Scientist: The target is a cytidylate kinase-like family protein from Gammaproteobacteria: MSFLGELFSSRTPDYPPLEADSRAGRKVAEVEHEIQELMHKVKQPLEVVPSDHAAYVFIGKPPKKFGLAWIHDGKVSGFNTLIEEHGVTPAEIEKVTEQLRESYLRHDDANHFTTTIDQRKVVVTASDALEREVHEIIDSIVH

The starting design is an 84-residue minibinder: SKREELEKRLEKLMKIVERLSKKHKKYGYKEEFIEYLKSLIEGAKNAKTDEEFEEYVDRLESLAFILKIEGMEDGGYTEKDKEQ

Folding the sequences together gives this model.
């Protein structure tokens, strides 16, 4: 685990620009307001995994050091939601984080794009499989 | 060396945990998280291999980062970090 985190240390990737009329571009546009809300709360880099009217957002430098936010029904949620609303313990947060890390690593070959929102660079990862796996991890806790 | 870099990372993380512990005793769930972070520090100090040591340091760093972005600032809570 620890050695793997150093191997995947983030650099500024040279990803192609996100096209606004692409499938991923349109999905990002649907939740752009919520992404902006998140950007006001956190200063770390964002990687958005969009879906229909929703998204999961990796915060920081996955897979090594990151947090997670998600956008559903116009609402921005995160690990504080798990702690405050579902009573998740520190040990359980670690377990979730490890599951997310494994999922992220499994989809390292997903299509990545770069876009700019409010003058900040945002990575967009177009992967239905990653989205589905992250959804299942979070849903297993909040159901 | 890698071990020396990890020891420097642990030292920084210990200072962050100390600052969190001193600043806000009123957050009950934060006390549980602070106690857990302290247990990871002890795990690192008692590690029997470099591999085990690295695992504790990485776990500690990951959890501390999550607490930082959820509003539990790493050693330096400031007014700018409460913007929403």

Where do they meet?

Colleague: The binder's second and third helices lie across a largely nonpolar target surface that includes Ile59, Phe66, Phe79, Ile83, Pro90 and Ile93, with Lys65, Asn80 and Glu94 supplying polar groups. All the complexes here are computer models, so both structures and binding outcomes are predictions rather than measurements.

Scientist: Call the best design so far the template. What does the first round, p.Asp58Ser + p.Lys68His in helix 3, do to it?

Colleague: Predicted binding is about the same, so the template stays. Binder position 58 has no stable contact either way, and Lys68 gives up only a glancing touch on target Gln44. The binder shifts and its Glu70 loses a hydrogen bond to target Asn80, at no evident cost.

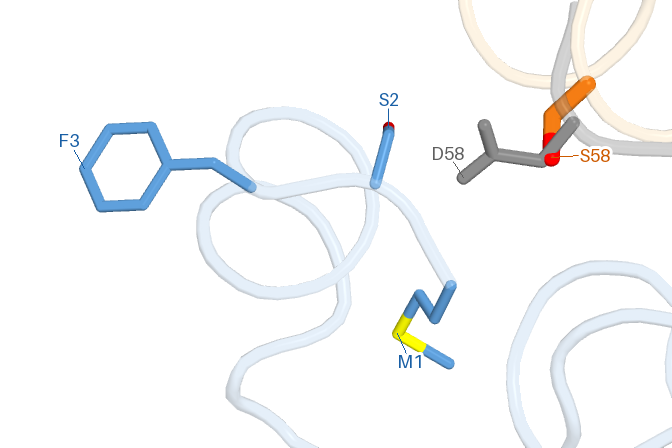
The p.Asp58Ser site, with the old side chain gray, the new one orange, and target Met1, Ser2 and Phe3 blue. Here and below, any dashes link polar atoms that lie close in one sampled model; the text counts only contacts that most of the models share.

Scientist: What about p.Glu32Asn + p.Tyr36Arg in helix 2?

Colleague: The pair is expected to neither help nor hurt, and isn't kept. Binder Asn32 still rests against target Pro90. Arg36 retains tyrosine's contacts with target Pro90 and Ala91, and trades its packing and hydrogen bond with Glu94 for a salt bridge, perhaps a fair exchange.

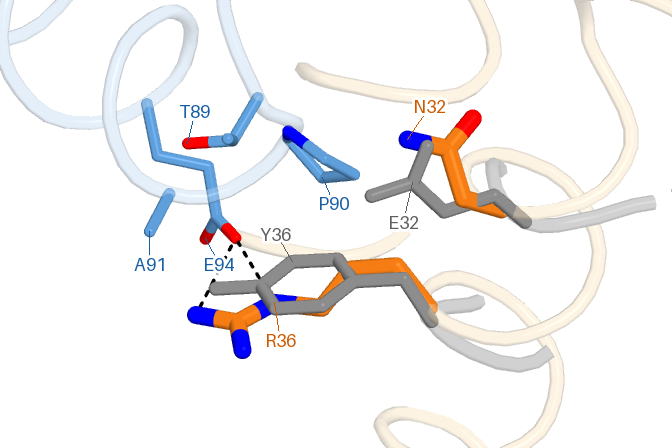
The mutations p.Glu32Asn + p.Tyr36Arg with target Pro90, Ala91 and Glu94.

Scientist: And p.Glu61Arg + p.Leu63Ile in helix 3?

Colleague: That is predicted to impair binding, so it is dropped. Binder Glu61 forms a salt bridge with target Lys65, whereas arginine puts positive charge beside Lys64 and Lys65. Repulsion is plausible, but binder residue 63 also switches from target Ile93 to Glu94, and the shifted binder's Phe65 leaves target Ile59.

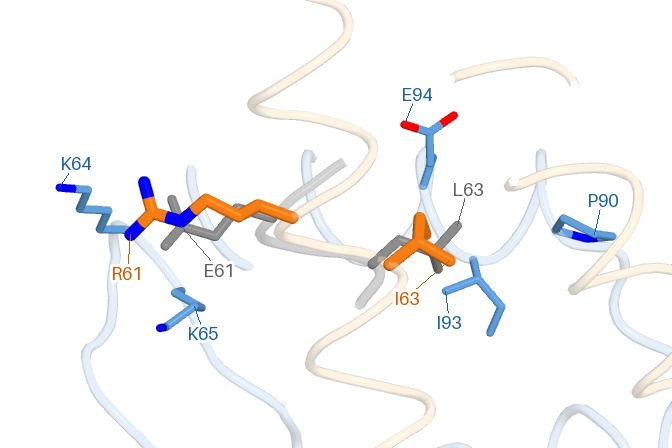
The mutations p.Glu61Arg + p.Leu63Ile with target Lys64, Lys65, Ile93 and Glu94.

Scientist: How does p.Arg9Ala + p.Glu61Asp + p.Leu63Lys + p.Glu83Tyr fare?

Colleague: It is expected to be a much weaker binder, and the template stands. No reliable placement emerges, so the new contacts are unknown. Charged lysine may be unwelcome where leucine meets target Ile93, and the shorter aspartate may reach target Lys65 poorly, but neither is isolated.

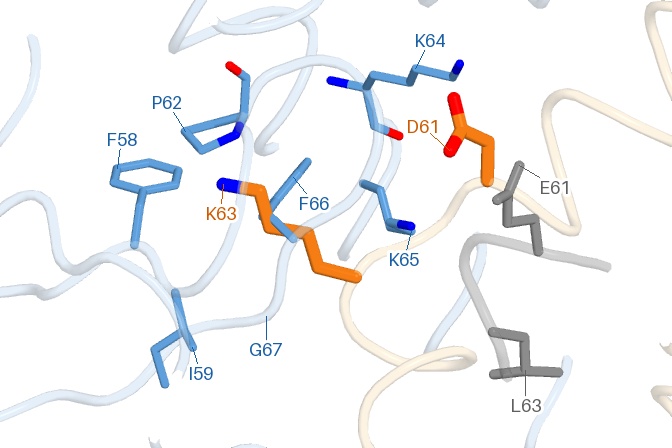
The mutations p.Glu61Asp + p.Leu63Lys overlaid on the template's pose, with target Lys64, Lys65 and Phe66.

Scientist: What does p.Ile66Val do alone, in helix 3?

Colleague: It leaves predicted binding essentially level, and isoleucine stays. Binder Ile66 touches target Phe79, Ile93 and Thr97, while valine reaches only Phe79. A slightly smaller nonpolar side chain seems tolerable.

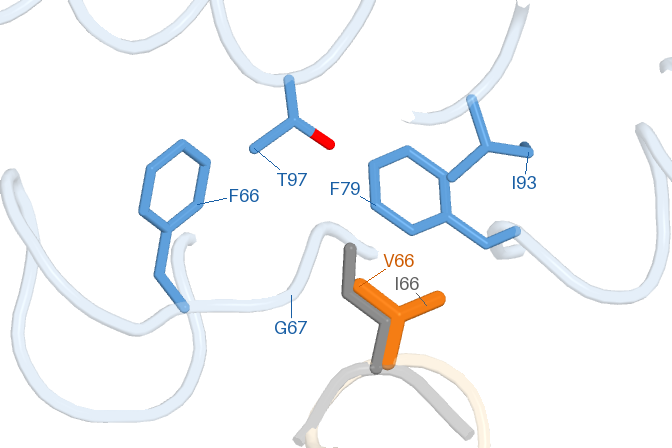
The p.Ile66Val site with target Phe79, Ile93 and Thr97.

Scientist: And p.Leu40Arg + p.Glu55His + p.Asp58Thr + p.Ile66Asp?

Colleague: Together they are expected to hurt badly, and are discarded. Binder Asp66 keeps only target Phe79, and a carboxylate on that greasy surface is probably costly. The binder also loses Glu61's salt bridge to target Lys65 and Tyr36's packing against target Glu94. New contacts, including a salt bridge from Arg40 to that glutamate, apparently cannot compensate.

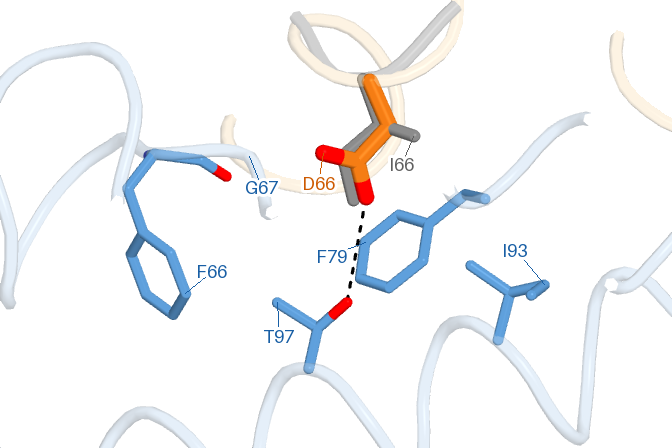
The p.Ile66Asp site with target Phe79, Ile93 and Thr97.

Scientist: What happens with p.Glu55Asn in helix 3?

Colleague: No real change in binding is predicted, so it isn't adopted. Neither side chain holds on to the target, although the binder shifts and its Tyr29 gains a hydrogen bond to target Glu84.

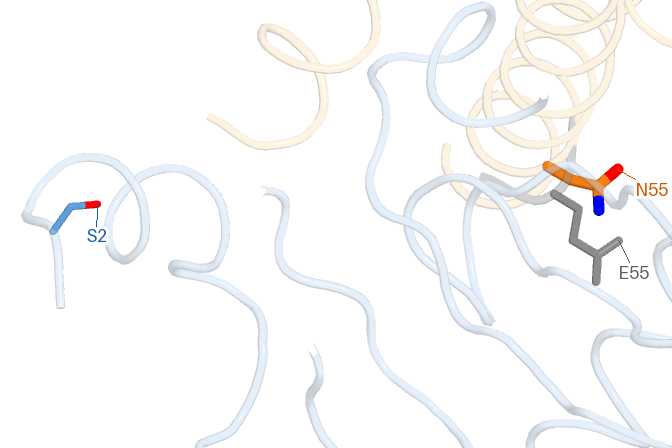
The p.Glu55Asn site with target Ser2.

Scientist: How about p.Phe33Val + p.Phe65Leu + p.Ile66Val + p.Glu83Asn?

Colleague: This round is predicted to impair binding severely, and the template stays. Binder Phe65 spans target Gln44, Ile59, Gly60, Lys65 and Phe66, whereas leucine keeps just Gln44 and Phe66. Binder Val33 misses target Ile83, and the pose shifts, shedding other contacts. Since Val66 is tolerated alone, losing the aromatic rings is the likelier cause, though the effects may compound.

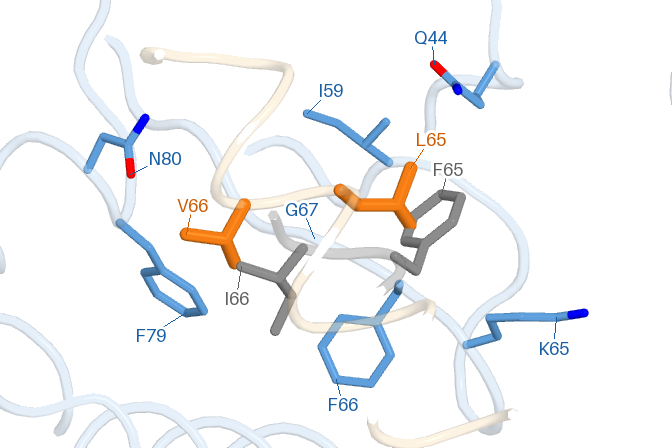
The mutations p.Phe65Leu + p.Ile66Val with target Gln44, Ile59, Phe66 and Phe79.

Scientist: What comes of p.Leu6Tyr + p.Tyr36Phe + p.Glu55Ile + p.Arg59His?

Colleague: A far weaker binder is expected, so nothing carries forward. Its position on the target is uncertain. In the template, Tyr36 hydrogen-bonds to target Glu94 and Arg59 forms a salt bridge with it, so removing both partners may be the problem.

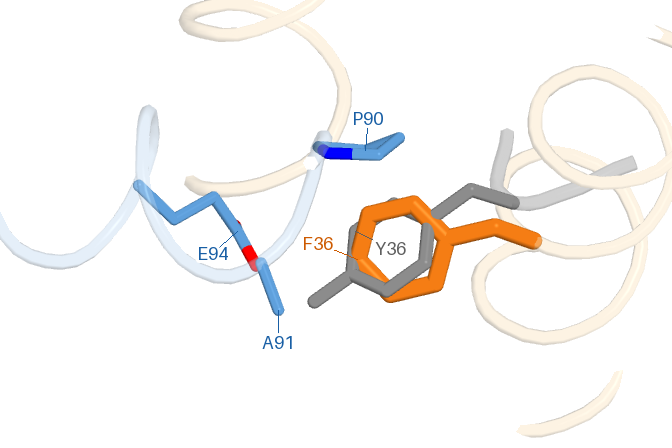
The p.Tyr36Phe mutation overlaid on the template's pose, with target Pro90, Ala91 and Glu94.

Scientist: And p.Glu54Tyr + p.Glu61Gln + p.Phe65Gln + p.Glu83Leu?

Colleague: That set is expected to hurt greatly and is dropped. In the shifted complex, binder Gln65 only grazes target Gln44 and Lys65, while Gln61 touches that lysine without a salt bridge. Either loss could matter. Binder positions 54 and 83 make no lasting contact.

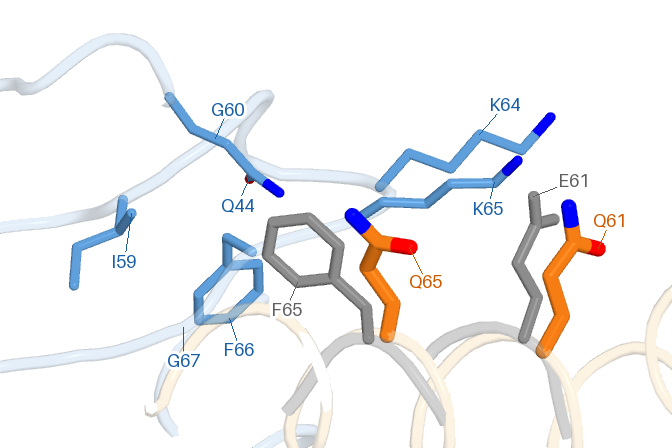
The mutations p.Glu61Gln + p.Phe65Gln with target Gln44, Ile59, Lys65 and Phe66.

Scientist: What about p.Arg9Phe + p.Tyr36Phe + p.Asp58Ala + p.Glu83Asp?

Colleague: It is expected to be a weaker binder, so the template holds. Binder Phe36 preserves packing against target Pro90, Ala91 and Glu94 but cannot hydrogen-bond to the glutamate. The other mutated positions lack stable contacts, which points to the missing hydroxyl, though they could contribute to the accompanying shift in pose.

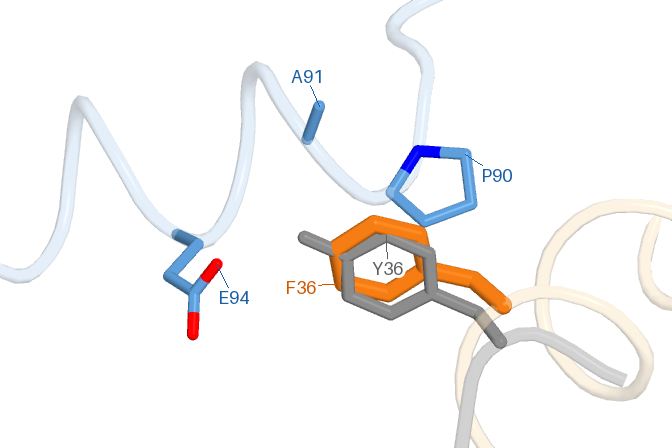
The p.Tyr36Phe site with target Pro90, Ala91 and Glu94.

Scientist: What does p.Leu63Met do?

Colleague: It is predicted to improve binding, and this variant becomes the template. Leucine touches only target Ile93, while methionine also reaches Pro90 and Glu94 as the binder resettles. Its longer, flexible, nonpolar chain probably fits this surface more fully.

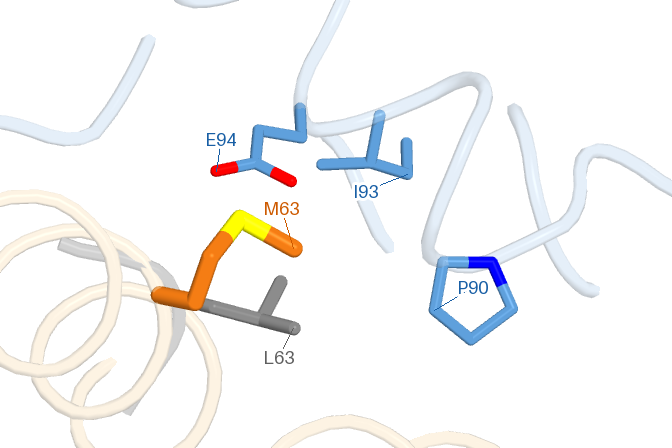
The p.Leu63Met site with target Pro90, Ile93 and Glu94.

Scientist: On that template, how does p.Tyr36Phe + p.Glu61Ile + p.Phe65Glu + p.Ile66Arg fare?

Colleague: Binding is predicted to be greatly impaired, and the set is rejected. The modelled arrangement is unreliable, so blame can't be assigned. The mutations remove polar partners of target Glu94 and Lys65, and put charges where nonpolar side chains meet target Phe66 and Phe79.

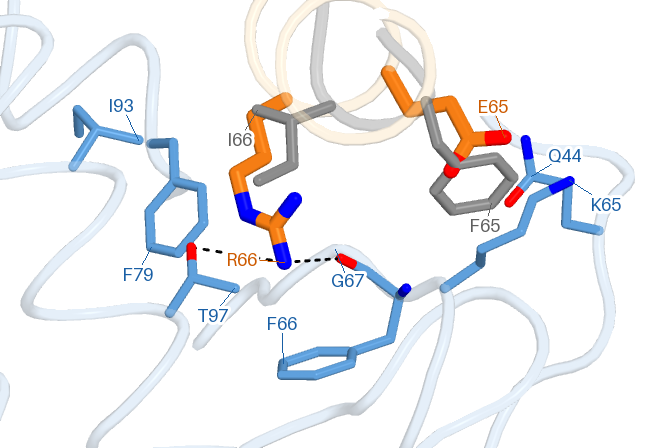
The mutations p.Phe65Glu + p.Ile66Arg with target Lys65, Phe66, Phe79 and Ile93.

Scientist: And p.Met63Glu?

Colleague: That alone is expected to hurt severely, so methionine stays. There is no trustworthy pose to inspect, but glutamate would plausibly suit neither the target's nonpolar Pro90 and Ile93 nor its negative Glu94.

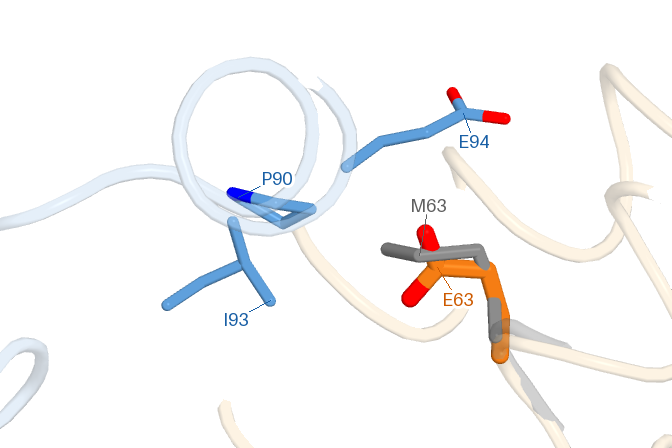
The p.Met63Glu mutation overlaid on the template's pose, with target Pro90, Ile93 and Glu94.

Scientist: What about p.Tyr29Asn + p.Glu70Ile, in a loop and helix 3?

Colleague: The pair is expected to help, and both enter the template. Binder Ile70 gives up glutamate's hydrogen bonds to the backbone of target Phe79 and Asn80 but still lies against both. Binder residue 29 leaves target Ile83 and just brushes Glu84. Meanwhile, binder Lys30 gains a hydrogen bond to target Asn80 and a salt bridge to Glu84, and binder Met72 meets target Val42. A nonpolar neighbor may suit Phe79, but neither mutation earns sole credit.

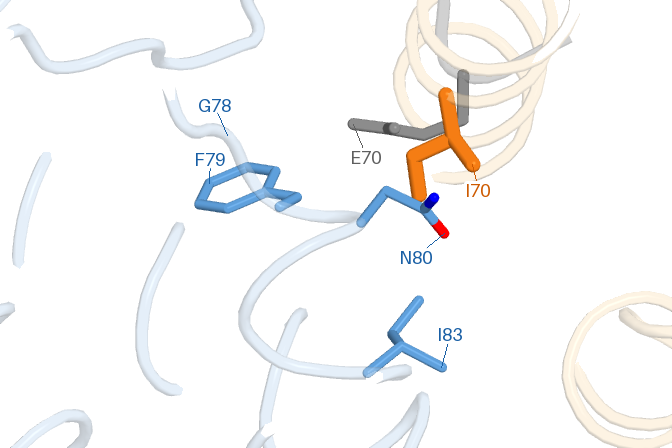
The p.Glu70Ile site with target Phe79, Asn80 and Ile83.

Scientist: Then p.Asp74Asn + p.Gly76Ser?

Colleague: Predicted binding hardly moves, so the template is unchanged. Either side chain at binder position 74, in helix 3, hydrogen-bonds to target Asn80, and loop position 76 makes no persistent contact.

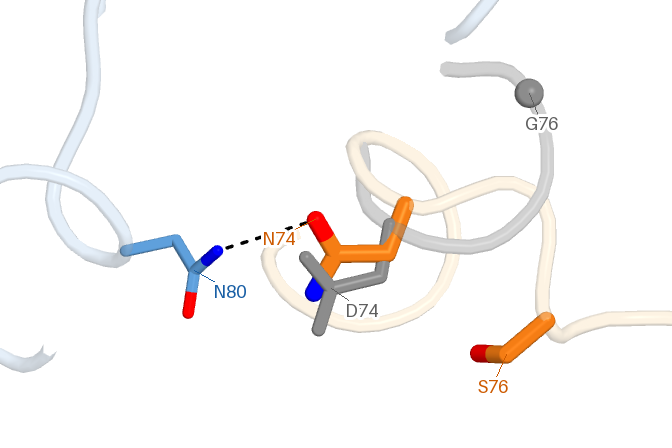
The mutations p.Asp74Asn + p.Gly76Ser with target Asn80.

Scientist: And p.Asn29Ile + p.Leu67Ala + p.Asp74Asn + p.Lys82Asp?

Colleague: This is expected to be a stronger binder, and it becomes the template. Binder Ile29 and Ala67 have no stable target contact, Asn74 keeps the bond to target Asn80, and Asp82 skims target Gln44. Those contacts don't explain the gain. It may be indirect, since binder Glu73 now settles against target Gly78 and Asn80, although binder Lys30 loses its hydrogen bond.

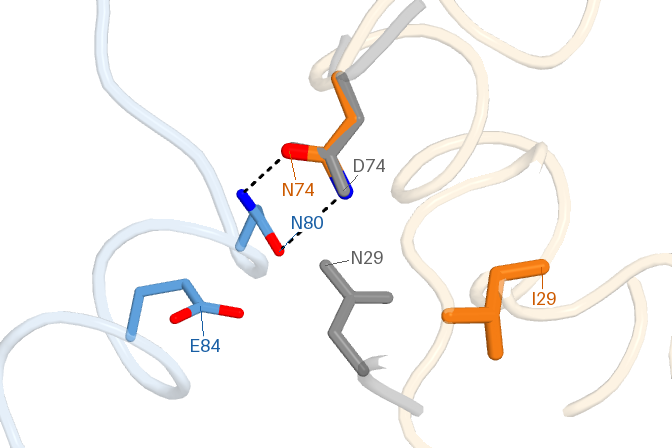
The mutations p.Asn29Ile + p.Asp74Asn with target Asn80 and Glu84.

Scientist: What does p.Glu32Ala do?

Colleague: It is predicted to make little difference and isn't kept. Alanine scarcely reaches target Pro90, and binder Met63 loses that contact too, suggesting that some packing on the proline is dispensable.

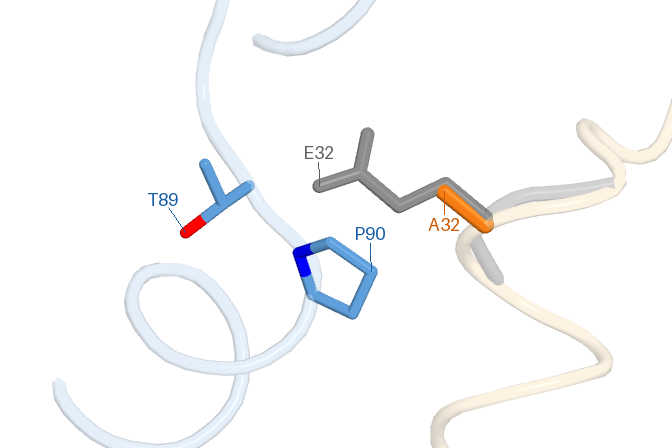
The p.Glu32Ala site with target Thr89 and Pro90.

Scientist: Which design comes out best overall?

Colleague: The one carrying p.Tyr29Ile + p.Leu63Met + p.Leu67Ala + p.Glu70Ile + p.Asp74Asn + p.Lys82Asp, which is expected to be a much stronger binder than the start and has a confidently modelled interface: SKREELEKRLEKLMKIVERLSKKHKKYGIKEEFIEYLKSLIEGAKNAKTDEEFEEYVDRLESMAFIAKIIGMENGGYTEKDDEQ

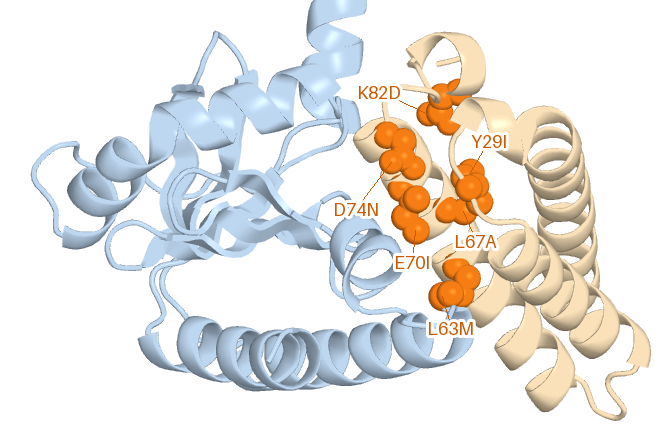
The whole final complex, with the target pale blue, the binder pale orange and side chains that differ from the start as orange spheres.

Scientist: So what does this target want from a binder?

Colleague: The predictions favor a nonpolar face on helix 3. That means methionine at 63 against target Ile93, an aromatic ring at 65 against target Ile59 and Phe66, and isoleucine or valine at 66 and probably isoleucine at 70 against target Phe79. From helix 2, Phe33 covers target Ile83 and Pro90.

Around that face, they favor matched polar partners: tyrosine or arginine at 36 and arginine at 59 for target Glu94, glutamate at 61 for target Lys65, lysine at 30 for target Glu84, and hydrogen-bonding side chains at 73 and 74 for target Asn80.

They disfavor charge at binder positions 63, 65 and 66, positive charge at 61, smaller replacements for the phenylalanines, and leaving target Glu94 without polar partners. The case is clearest at 63, where single mutations change the outcome, while most other preferences are inferred from contacts and combined mutations.